Side-chain recognition between a minibinder and a HesB-like protein

The target was a HesB-like protein from Bacilli.

Target sequence: MKFSVTSEAAQWFIKELDLKPGGAVKIFTKIYGGIPTVYPSFFLGIAPGNKDDESTAKTVVDDITFYIESGNEWIVDNHDLTVEYNGQDVDYRFSD

Starting minibinder sequence: QSRASLIREAKNLLDEIFEIYEKIKGTKRGRSAKPMIKNLRKVKKWVDSFTEKQAKVAIKQLKEILAQ

Predicted structure:
Amino acid sequence: MKFSVTSEAAQWFIKELDLKPGGAVKIFTKIYGGIPTVYPSFFLGIAPGNKDDESTAKTVVDDITFYIESGNEWIVDNHDLTVEYNGQDVDYRFSD
Amino acid sequence: QSRASLIREAKNLLDEIFEIYEKIKGTKRGRSAKPMIKNLRKVKKWVDSFTEKQAKVAIKQLKEILAQ
């Protein structure tokens, strides 16, 4: 299980969410709306977070903390999640 | 607290939401809710396969919907 964020994606979040150094981005799951996942009926939600929140899936890129909200880390139990930038938007890529 | 108990709670919350929707579906509020309801019908289709963690996520959000 692996959770990673590219520098290009981090820079996109910094601009879109007006993040300062030491800021955080929280990934969580939703049952409606949001970004599709490989799990039926579950989507990703994105919000500003708190860098001190506990998570088993946390990484720091360009001084921004990215983490999967506690209770939602199961989305990377059997898949890797890579957050990357495609030149227009951020992609959330699940892989084995 | 058991997986079976959580799934039963999620089903009950879903049915409560669907009952409310049936009362309002001909109104502007009902039409606005239609995309959400479509997704929640899919949730009910899959809910028996939810793990305990997945069921907890669903219950939290179903309660938030009902609180509106």

All structures and binding outcomes described here were predicted by computation, and none was measured in the laboratory.

1. The first round combined A58F and I65M in the binder's third helix, and predicted affinity fell sharply. A58 had rested against target I31, and I65 against target Y32, but the variant could not be placed reliably on the target. A phenyl ring may have been too large for the alanine's space, although the two substitutions were not separated. The starting design remained the parent sequence.

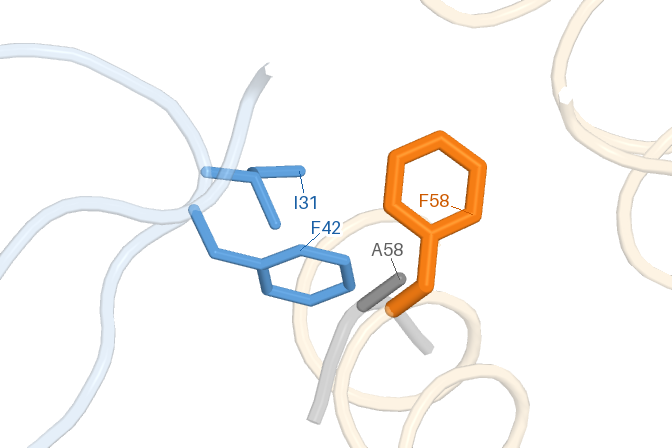
A58F beside target I31 and F42, with the old side chain in gray, the new one in orange and target residues in blue. The close-ups each come from a single predicted structure, whose polar contacts are dashed; the text goes by what most predictions agree on, which may be fewer bonds.

2. Q54E with L62W, also in helix 3, lowered predicted affinity steeply. In the parent sequence, Q54 lay against target F42 and W74, while L62 met target I31. No dependable binding mode emerged for the variant. Either a charge beside the aromatic rings or a bulky indole beside the isoleucine could have been responsible.

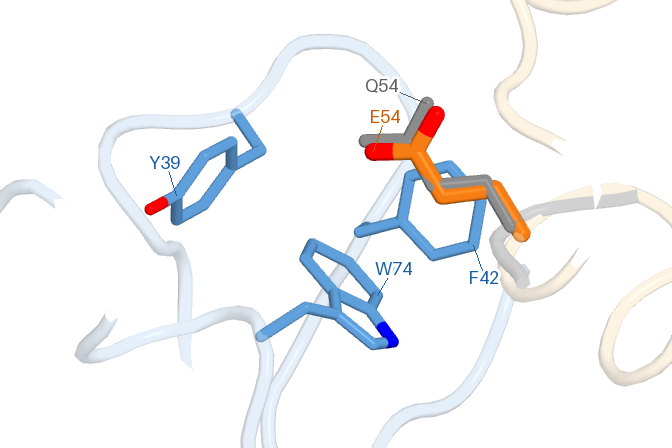
Q54E, overlaid on the parent's pose, with target Y39, F42 and W74.

3. Predicted affinity dropped far below the parent's with F50Y and Q54D. F50, in the binder loop before helix 3, had touched target S41 and F42, sharing the latter with Q54. The new complex was too uncertain to interpret. Aspartate is costly to strip of water and may have suited that aromatic surface poorly, but its effect was not isolated.

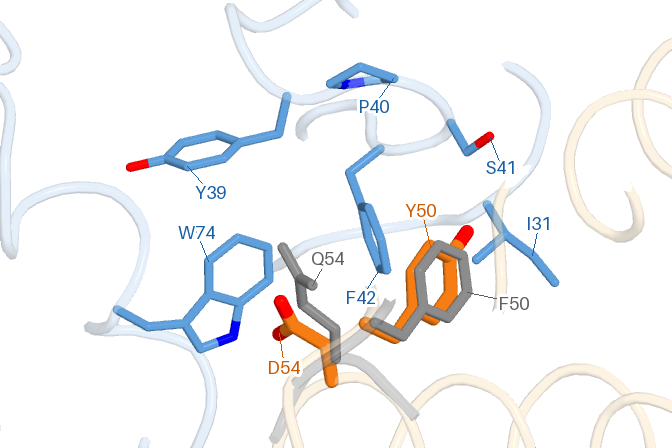
Q54D and F50Y, superimposed on the parent's pose, near target S41, F42 and W74.

4. Pairing V43I with Q54W brought a large fall in predicted affinity. V43, in helix 2, had only grazed target I31 and S41, whereas Q54 sat against target F42 and W74. Both substitutions added bulk, so crowding was plausible, though there was no trustworthy pose in which to check it.

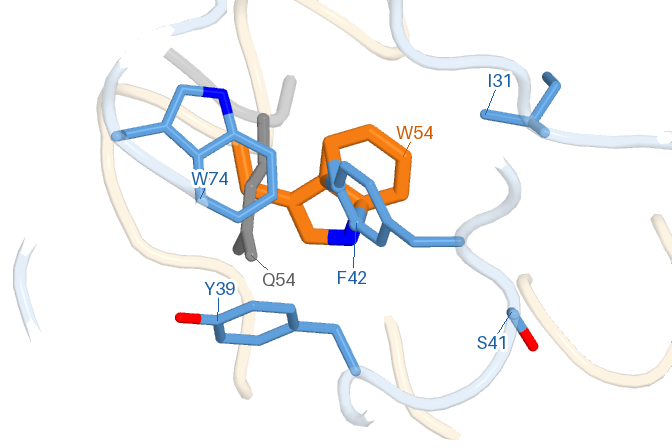
Q54W among target I31, Y39, S41, F42 and W74.

5. With V43I alone, predicted affinity fell, and the parent sequence again stood. The valine's light contact with target I31 and S41 gave way to an uncertain binding mode, suggesting little room for even one more carbon. The loss was smaller than in round 4, which implied that Q54W had added harm of its own there.

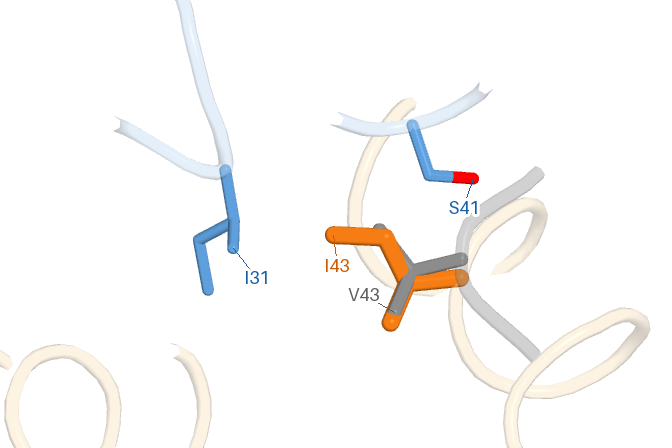
V43I next to target I31 and S41.

6. K42H and F50Y together raised predicted affinity. In helix 2, the backbone of K42 had hydrogen-bonded to target S41; H42 instead leaned against that serine. Y50 kept the phenylalanine's contact with target F42 and formed a hydrogen bond to S41, which binder W46 now touched as well. A ring bearing a polar group seemed well matched to neighboring serine and phenylalanine residues, but neither substitution could take sole credit. Both entered the parent sequence.

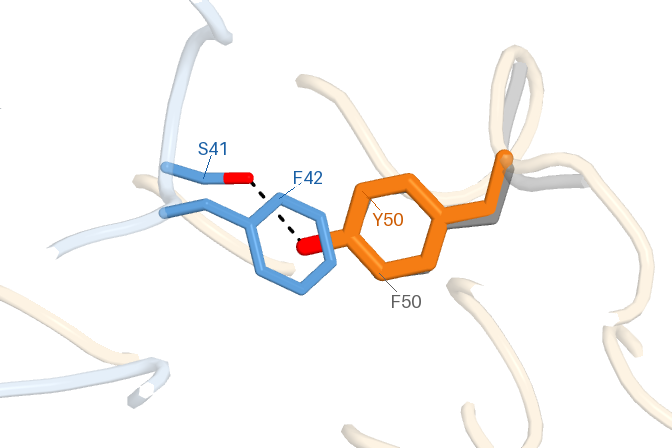
F50Y with target S41 and F42.

7. Y50L plus Q54E sent predicted affinity sharply down from that of the new parent sequence. Leucine had neither the ring nor the hydroxyl with which Y50 engaged target F42 and S41, and glutamate put a charge where Q54 had met target F42 and W74. The variant had no reliable placement, and either change might have explained the loss.

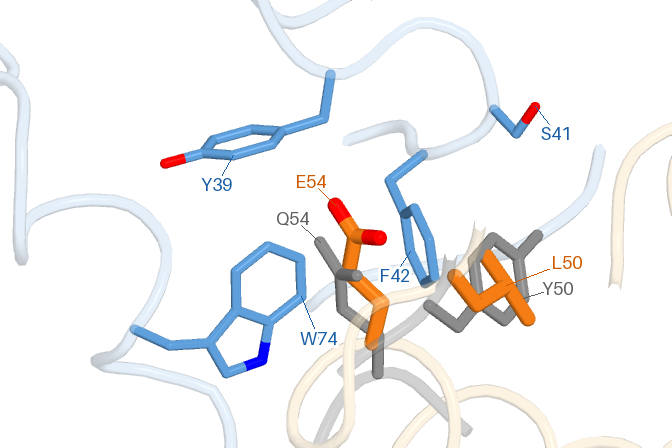
Q54E and Y50L near target Y39, S41, F42 and W74.

8. The reversion H42K, made together with Q61L, cut predicted affinity heavily. From helix 3, Q61 had hydrogen-bonded to the backbone of target T29 and I31; leucine preserved the packing against target K30 and I31 but could not make those bonds. Binder K42 found no lasting partner, and V43, W46 and V57 each lost a contact. New interactions, including a salt bridge from binder K53 to target D77, did not compensate. The missing backbone bonds were a likely cause, though the reversion may have contributed.

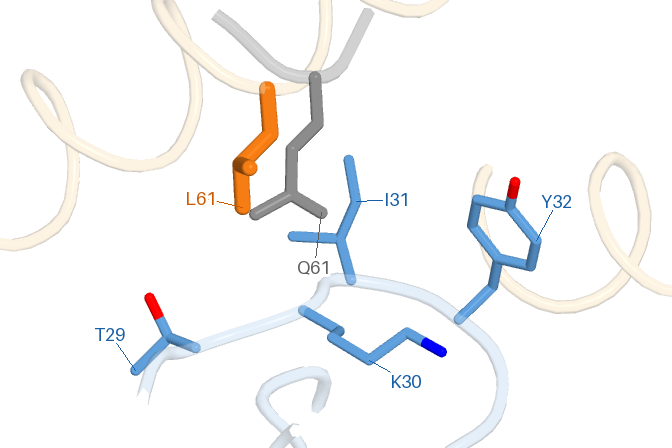
Q61L alongside target T29, K30, I31 and Y32.

9. S5A left predicted affinity essentially unchanged. Neither serine nor alanine at this helix 1 position made persistent contact with the target, which probably explained the indifference. The substitution was not kept.

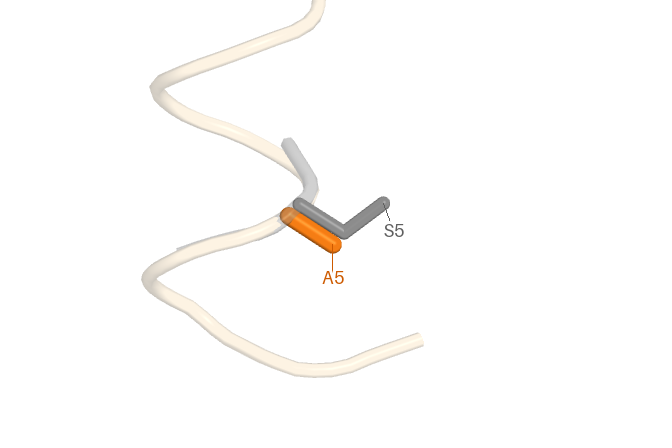
S5A, with no target residue near enough to be shown.

10. Predicted affinity declined with V43T. Valine had packed against target I31 in the current parent, whereas threonine hydrogen-bonded to that residue's backbone, and binder K53 gained a salt bridge to target D77. These polar gains apparently did not repay the loss of nonpolar contact. Taken with V43I, the result suggested a site suited to both the size and the hydrophobicity of valine.

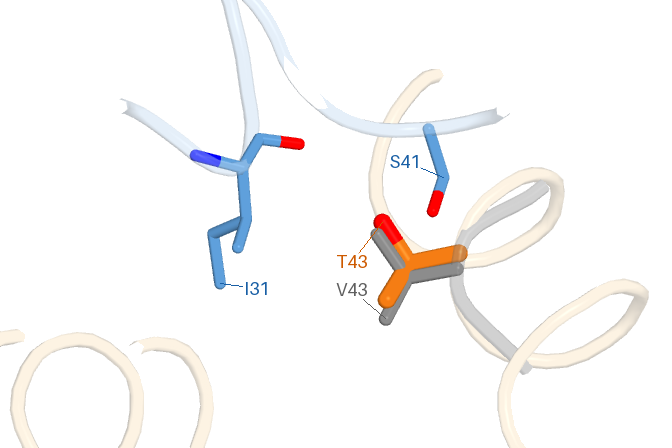
V43T beside target I31 and S41.

11. A58S and L62T produced a steep drop in predicted affinity. L62 had packed against target I31, with A58 at the fringe of the same side chain. Two hydroxyl groups and a shorter residue at position 62 may have left the isoleucine without adequate nonpolar cover, but the modelled complex was too uncertain to confirm this.

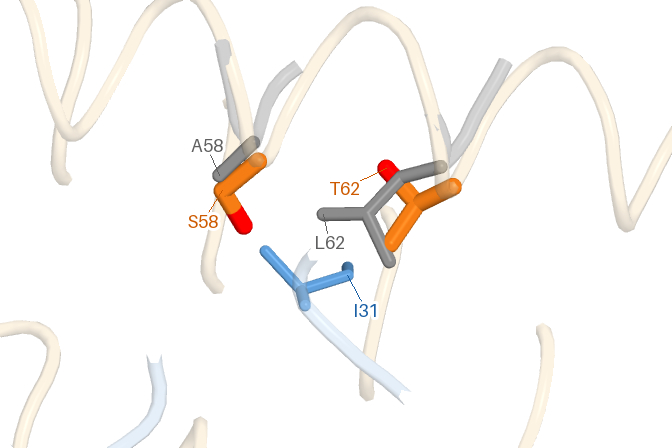
L62T and A58S around target I31.

12. Predicted affinity rose with N39D in helix 2. Asparagine had rested on target Y32; aspartate kept that contact, reached target F43 and formed a hydrogen bond to the backbone of target G33. The two side chains are nearly the same size, so the gain plausibly came from the carboxylate being a stronger acceptor for a backbone NH. D39 joined H42 and Y50 in the parent sequence.

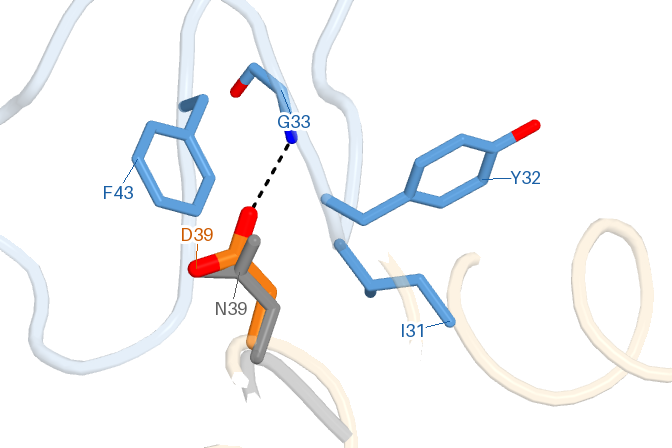
N39D with target I31, Y32, G33 and F43.

13. I65P, near the end of helix 3, reduced predicted affinity. Isoleucine had lain against target Y32, which proline scarcely reached. New contacts from binder L40 to Y32 and from binder A58 to target I31 did not offset the change. Proline lacks a backbone NH and may have disturbed the last turn of the helix.

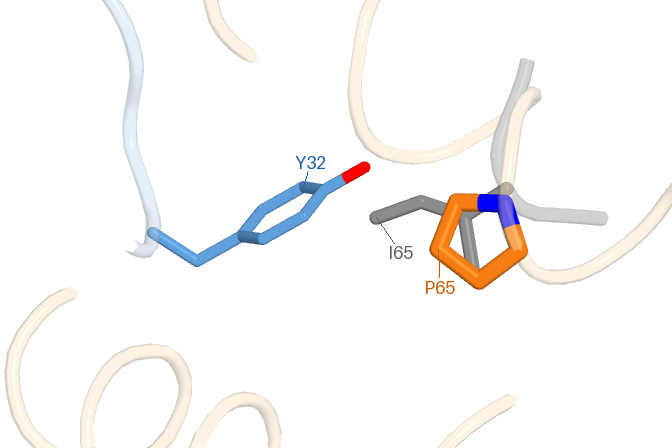
I65P near target Y32.

14. With L40I and I65L, predicted affinity held about level. In helix 2, the packing of L40 on target I31 became a glancing contact with I31 and Y32, while L65 met Y32 much as isoleucine had. These exchanges between nonpolar isomers appeared to be tolerated as a pair, but they were not carried forward.

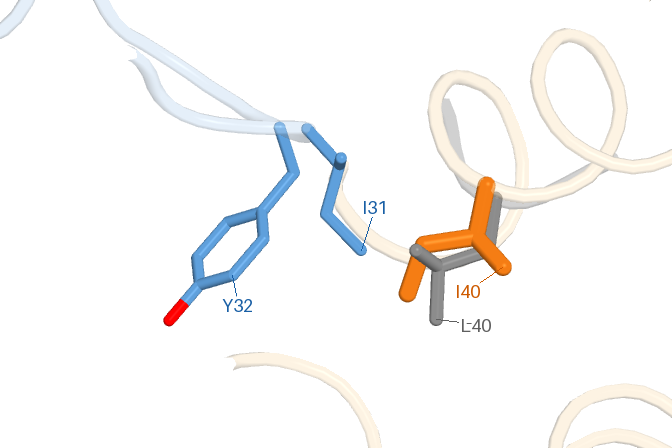
L40I beside target I31 and Y32.

15. I65W made no appreciable difference to predicted affinity and was not adopted. Tryptophan only brushed target Y32, where isoleucine had packed, and binder A58 gained contact with target I31. Since a similar loosening had accompanied I65P, the penalty for proline more likely arose from its effect on the helix.

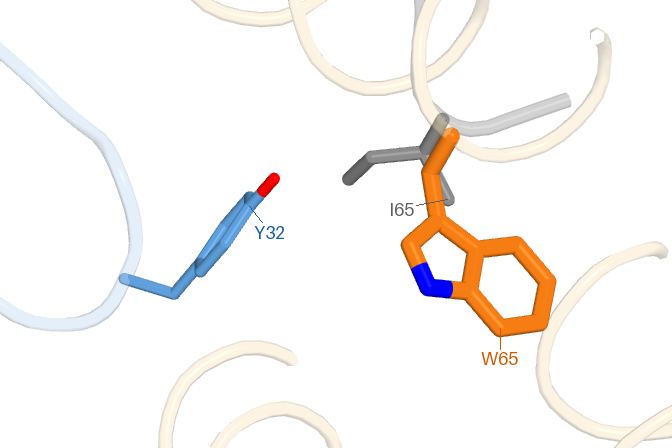
I65W next to target Y32.

16. The single substitution Q54L caused a large fall in predicted affinity. Leucine still lay against target F42 and W74, and the only contact lost was between binder W46 and target S41, too little to explain so great a change. Every variant lacking Q54 had fared badly, so the shape and neutral amide of glutamine may both have mattered, although only this round isolated the position.

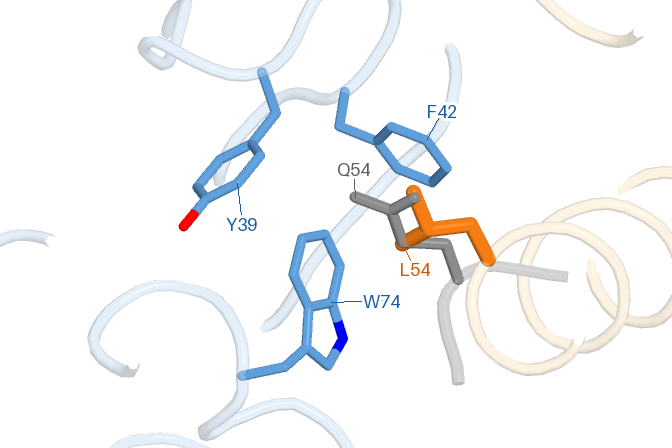
Q54L with target Y39, F42 and W74.

17. Y50W lowered predicted affinity. Like tyrosine, tryptophan hydrogen-bonded to target S41 and touched target F42. Elsewhere, binder A58 gained contact with F42, but binder D39, H42 and V57 lost their packing on target F43, S41 and F42, respectively. The larger ring may have preserved its own interactions by displacing those of its neighbors. Tyrosine was retained.

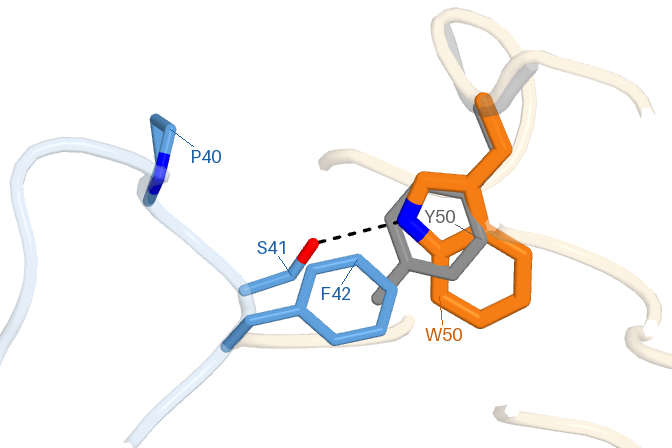
Y50W near target P40, S41 and F42.

The best design overall was the parent sequence established in round 12. It carried N39D, K42H and F50Y, had a confidently modelled interface, and far exceeded the starting design in predicted affinity.

Final sequence: QSRASLIREAKNLLDEIFEIYEKIKGTKRGRSAKPMIKDLRHVKKWVDSYTEKQAKVAIKQLKEILAQ

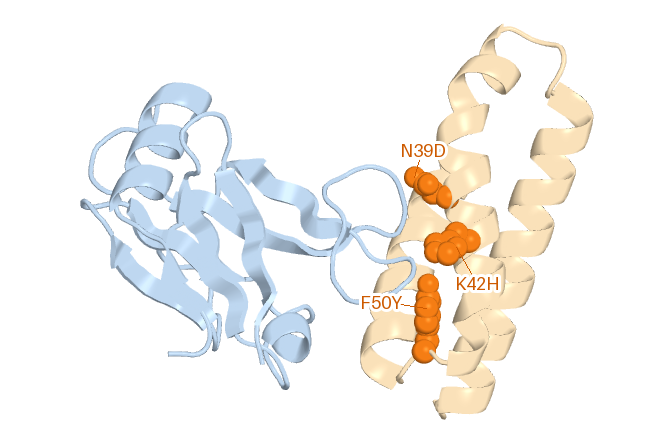
The final complex, with the target in pale blue, the binder in pale orange and the side chains introduced by N39D, K42H and F50Y as orange spheres.

The predictions favored a binder that surrounded target I31 with closely fitted nonpolar side chains from helices 2 and 3: L40, V43 and L62, with a small alanine nearby at 58. Binder M36 and I65 covered target Y32, and position 65 also accepted leucine or tryptophan. Polar groups were favored at D39 and Q61, which bonded to the backbone of target G33 and of target T29 and I31, respectively. Along target P40, S41 and F42, the preferred binder combination was H42, W46 and Y50, while Q54, flanked by K53 and V57, spanned target F42 and W74.

The predictions disfavored replacing Q54, placing isoleucine or threonine at 43, enlarging Y50 to tryptophan, or putting proline at 65. On the weaker evidence of paired substitutions, they also argued against removing the amide at 61 and against adding bulk or polarity at 58 and 62.